The target is the Rieske iron-sulfur subunit of the cytochrome bc1 complex.

Target sequence: METVPTGSPTARRRTVLRGAALASVAGTGLAACSTDGDGGKTPATPTAPVDLGAETEVPKGGAKLYRDANVVVSRSEDGALKAFSTICTHAGCALNKLSGTTLTCPCHGSEFDARTGKVLQAPATEPLHTLSVEAKDGRIVAGPKA

Starting antibody Fv, numbered sequentially along each chain: VH: EVQLQESGPSLVKPSQTLSLTCSVTGDSVTSRQWSWIRKFPGNKLEYMGYIFGSGITEYHPSLKSRISITRDTSKNQHYLQLSSVTTEDTATYYCANDMLDYWGEGTLVTVSA VL: DIVLTQSPATLSVTPGDSVSLSCRASQSVEDFLHWYQQKSHESPRLLIKYASERASGIPSRFSGSGSGTDFTLSINSVETEDFGMYFCQQDYTKVYTFGGGTKLEIK

All structures and binding effects here come from computation, not experiment.

## Variant 1

Light-chain K94→S is predicted to bind much more weakly than the starting design. K94 forms a salt bridge with target E111, and the variant cannot be placed reliably on the target. Serine is probably too short, and lacks the charge, to maintain this pairing.

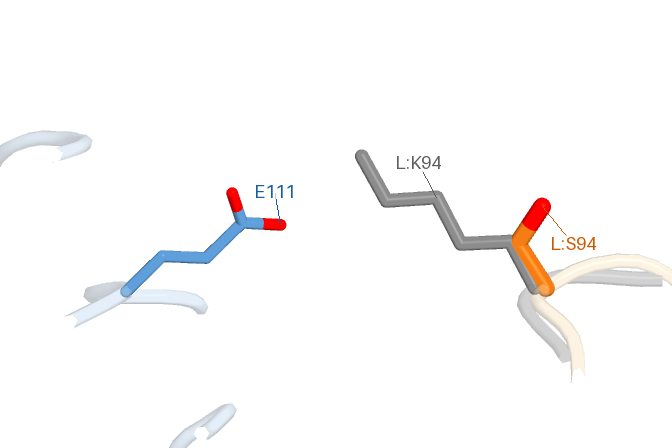
Light-chain K94→S beside target E111, overlaid on the starting pose, with the old side chain gray, the new one orange and the target blue. Dashes in these pictures mark polar contacts in a single prediction; only those that persist from model to model count as bonds in the text.

## Variant 2

Combining heavy-chain G53→R with light-chain Y92→L gives much weaker predicted binding than the start, and no dependable pose. G53 makes a backbone-to-backbone hydrogen bond with target C107, a close approach that may leave no room for arginine. Y92 rests against target S99 and hydrogen-bonds to S99 and G100. Either substitution could be responsible.

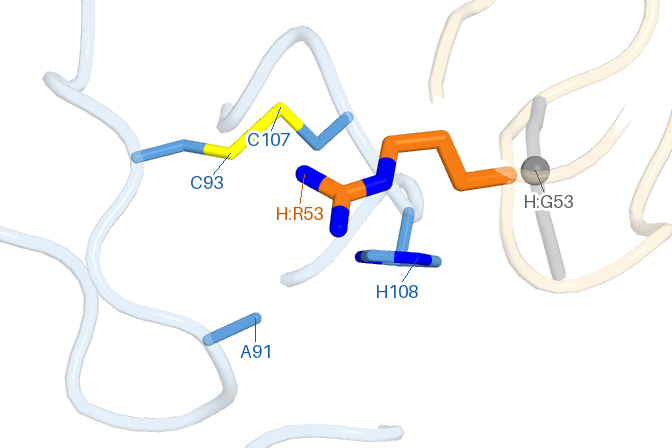
Heavy-chain G53→R overlaid on the starting pose, near target A91, C93, C107 and H108.

## Variant 3

With heavy-chain R32→L and F52→P, the antibody is predicted to bind far more weakly than the start. R32 originally contacts target C107, and F52 covers the target's P106–G109 stretch. The variant's placement is uncertain. Proline removes an aromatic surface and may distort CDR-H2, but its effect cannot be separated from that of leucine.

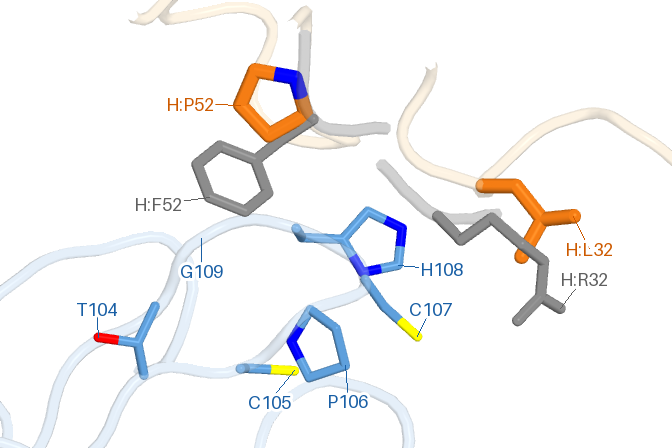
Heavy-chain R32→L and F52→P overlaid on the starting pose, with target T104 through G109.

## Variant 4

Heavy-chain Q33→M with E58→Y is predicted to bind more tightly than the start and becomes the current lead. M33 keeps glutamine's backbone hydrogen bond with target P106. Y58 grazes target E111 and Q121, whereas E58 has no persistent contact. The pose shifts, bringing heavy-chain S54 against target P123. Removing a negative charge near E111 may help, although neither substitution is tested alone.

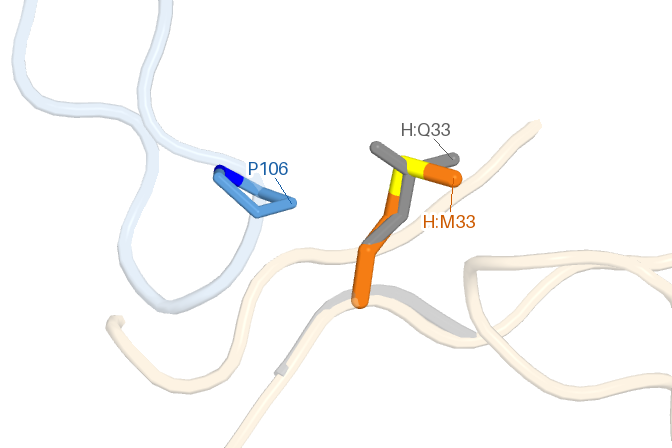
Heavy-chain Q33→M beside target P106, with the previous binder overlaid on the new pose.

## Variant 5

Adding heavy-chain I56→R tightens predicted binding, and the substitution is carried forward. Isoleucine only brushes target H108, Q121 and A122. Arginine lies against target G109 and Q121, hydrogen-bonds to the G109 backbone and forms a salt bridge with E111. Its reach and charged tip appear to suit this polar patch, outweighing the contact between heavy-chain S54 and target P123 that is lost as the pose moves.

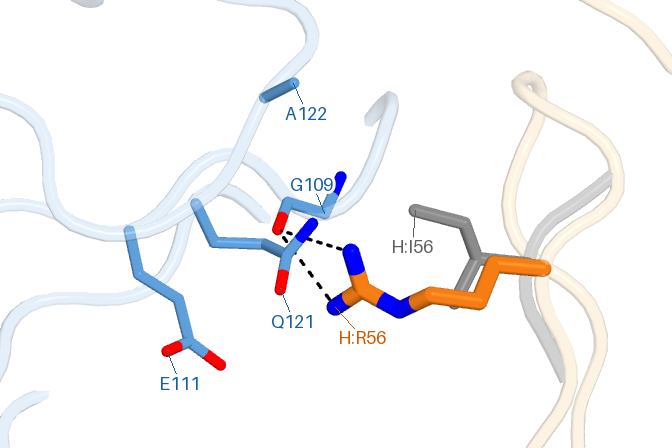
Heavy-chain I56→R among target G109, E111, Q121 and A122, with the previous binder overlaid on the new pose.

## Variant 6

Heavy-chain D98→L with light-chain Y92→N is predicted to bind much more weakly than the current lead. In the lead, D98 lightly contacts target T35 and P106, while Y92 engages target S99 and G100. No reliable complex emerges for the variant. As in variant 2, losing the tyrosine ring may matter, but a second substitution again clouds the inference.

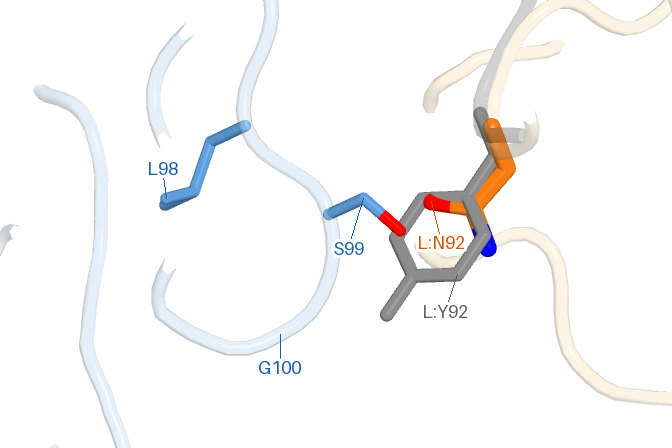
Light-chain Y92→N overlaid on the lead's pose, beside target L98, S99 and G100.

## Variant 7

Heavy-chain M99→D leaves predicted binding about the same, and the current lead is retained. Although the pose shifts, both residues only skim target N96. So marginal a contact may explain why an acid can replace a hydrophobic side chain in this part of CDR-H3.

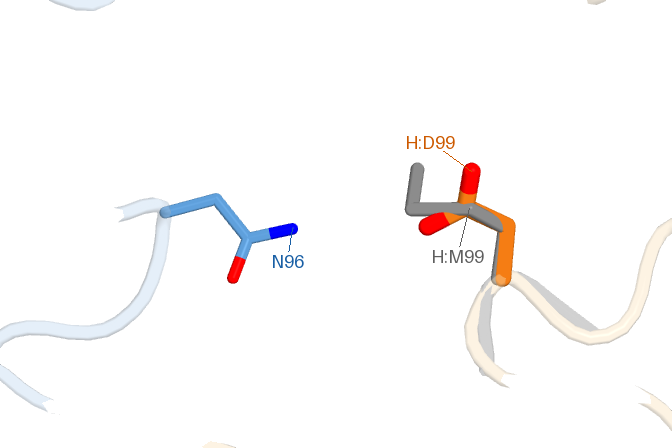
Heavy-chain M99→D near target N96.

## Variant 8

Pairing heavy-chain F52→L with light-chain E30→R greatly weakens predicted binding and leaves the pose unresolved. In the current lead, F52 lies across target P106, H108 and G109, while E30 makes only glancing contact with target L98. Leucine may cover this surface less well than a flat ring, consistent with variant 3, though the charge reversal could also contribute.

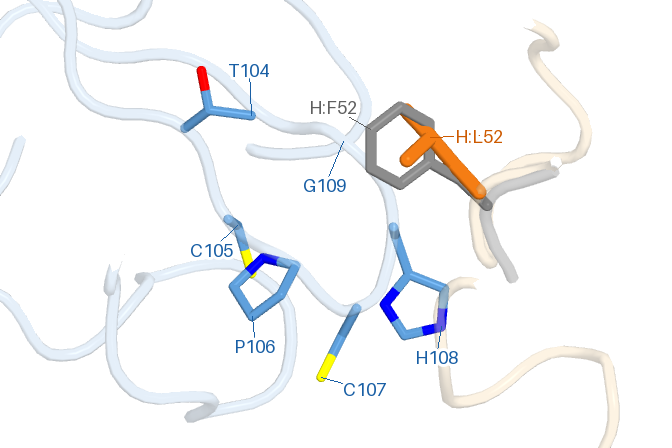
Heavy-chain F52→L overlaid on the lead's pose, with target T104 through G109.

## Variant 9

Heavy-chain M33→F is predicted to bind more weakly, so methionine stays. Phenylalanine preserves the backbone hydrogen bond with target P106 and adds packing against K97 and P106 in a shifted pose. These contacts do not explain the loss. The rigid ring may simply fit less comfortably than a flexible side chain.

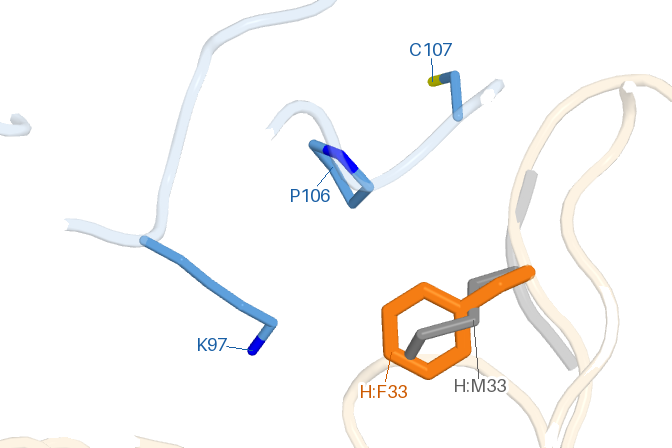
Heavy-chain M33→F with target K97, P106 and C107.

## Variant 10

Predicted binding is far weaker with heavy-chain G53→L and light-chain K94→P. In the current lead, G53 bonds to the backbone of target C107 and K94 pairs with target E111, but the variant has no trustworthy pose. Variant 1 suggests that losing the lysine could suffice, so crowding at heavy-chain position 53 remains a conjecture.

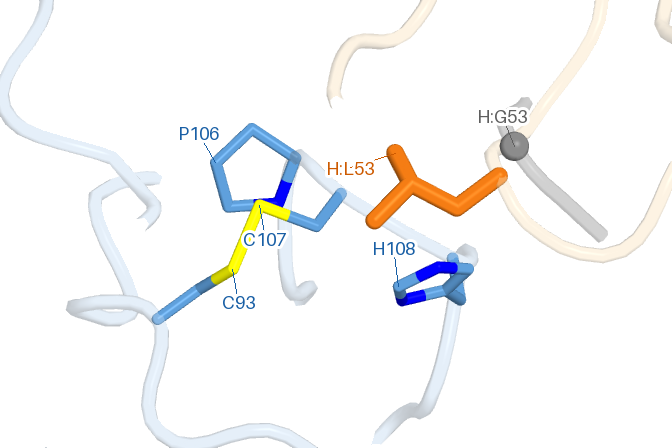
Heavy-chain G53→L overlaid on the lead's pose, near target C93, P106, C107 and H108.

## Variant 11

The variant carrying heavy-chain D101→Y and light-chain D91→K is predicted to bind much more weakly, and its position on the target is unclear. D101 has no stable target contact in the current lead, whereas D91 forms a salt bridge with target K97. Placing lysine opposite lysine plausibly turns attraction into repulsion, although an effect of the tyrosine cannot be excluded.

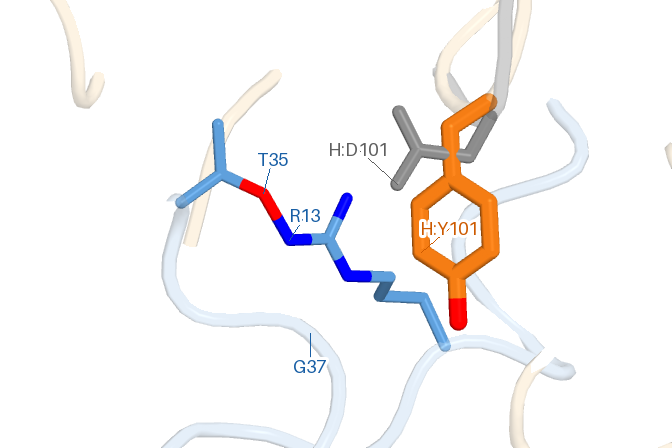
Heavy-chain D101→Y overlaid on the lead's pose, with target R13, T35 and G37.

## Variant 12

Light-chain E53→D is predicted to bind about as tightly as the current lead and is not adopted. E53 forms a salt bridge with target R67, while the shorter aspartate makes no lasting contact in the shifted pose. That bridge seems dispensable, perhaps because light-chain D31 can also pair with R67.

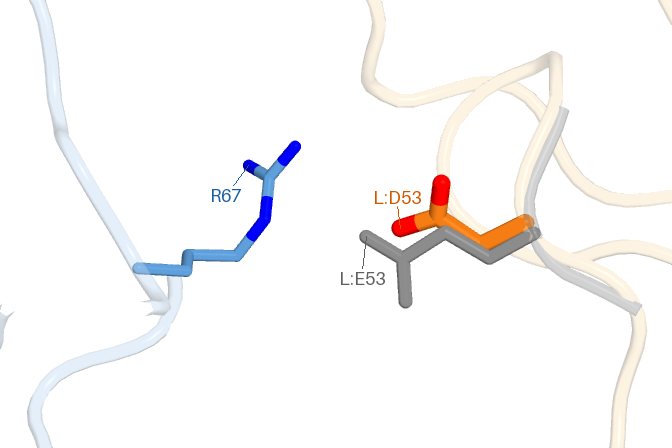
Light-chain E53→D near target R67.

## Variant 13

With light-chain F32→N and T93→D, the antibody is predicted to bind more tightly, and both substitutions enter the current lead. F32 sits against target K97 and L98, whereas N32 hydrogen-bonds to the L98 backbone. D93 just reaches K97, where threonine has no regular contact.

As the pose adjusts, light-chain Y50 gains hydrogen bonds to target N96, and light-chain E30 replaces Y92 in bonding to the target G100 backbone. A smaller polar residue may allow this network to form, and added negative charge may complement K97, but the two contributions are not separated.

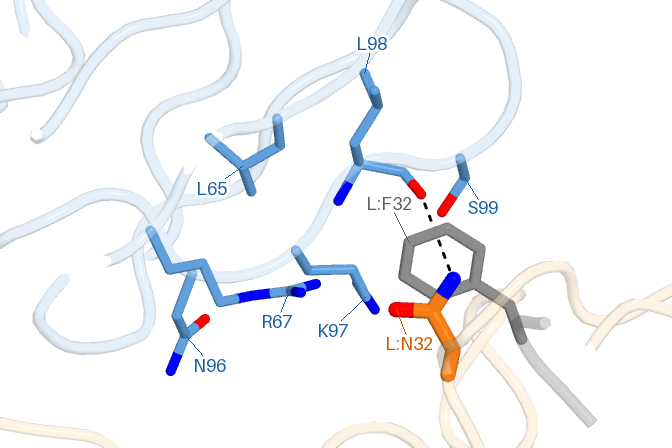
Light-chain F32→N with target L65, R67 and N96 through S99.

## Variant 14

Light-chain Y96→Q weakens predicted binding, so the current lead stands. Y96 hydrogen-bonds to target K97, while glutamine finds no consistent partner. The pose moves, and the salt bridge between light-chain K94 and target E111 also disappears. Tyrosine may therefore help position CDR-L3 as well as making its own contact.

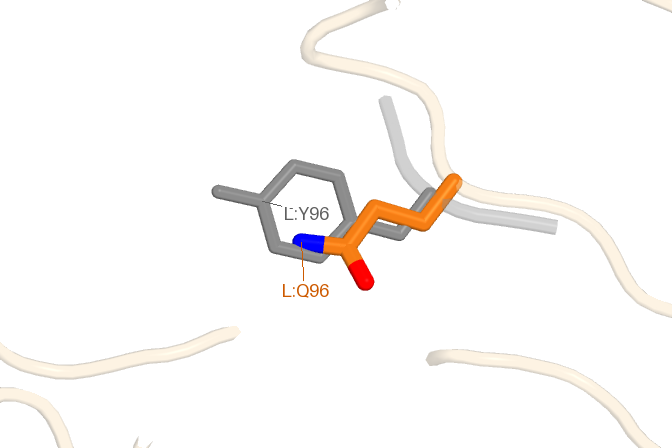
Light-chain Y96→Q, with the previous binder overlaid on the new pose.

## Final design

Variant 13 is the best design overall and is predicted to bind far more tightly than the start, with a confidently modelled interface. It carries heavy-chain Q33→M, I56→R and E58→Y, plus light-chain F32→N and T93→D.

Final sequence: VH: EVQLQESGPSLVKPSQTLSLTCSVTGDSVTSRMWSWIRKFPGNKLEYMGYIFGSGRTYYHPSLKSRISITRDTSKNQHYLQLSSVTTEDTATYYCANDMLDYWGEGTLVTVSA VL: DIVLTQSPATLSVTPGDSVSLSCRASQSVEDNLHWYQQKSHESPRLLIKYASERASGIPSRFSGSGSGTDFTLSINSVETEDFGMYFCQQDYDKVYTFGGGTKLEIK

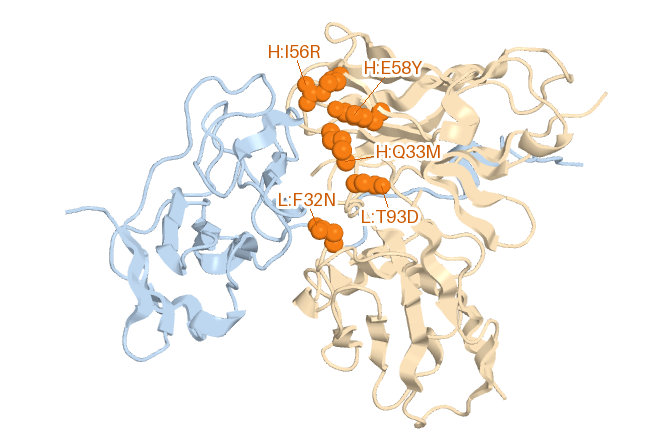
The final complex, with the target pale blue, the binder pale orange and side chains that differ from the start as orange spheres.

## What the predictions favor

The heavy chain holds the target's P106–G109 stretch through backbone hydrogen bonds from T30, M33 and G53, with packing from R32, F52 and S54. The predictions favor methionine over phenylalanine at position 33 and a long, basic hydrogen-bond donor at 56. In the final pose, R56 bonds to the target G109 and A122 backbones instead of bridging to E111. Keeping the ring at 52 and glycine at 53 appears prudent, though that evidence comes only from paired substitutions.

The light chain meets the target's N96–G100 segment and the charges of R67 and E111. Single substitutions support a positive residue at 94, facing target E111, and tyrosine at 96, facing target K97. Paired substitutions favor polar N32 together with acidic D93, and suggest retaining D91 and aromatic Y92.

Heavy-chain 99 and light-chain 53 tolerate aspartate without predicted gain. The predictions argue against removing light-chain K94 or Y96 and, less directly, against bulk at heavy-chain 53 or positive charge opposite target K97.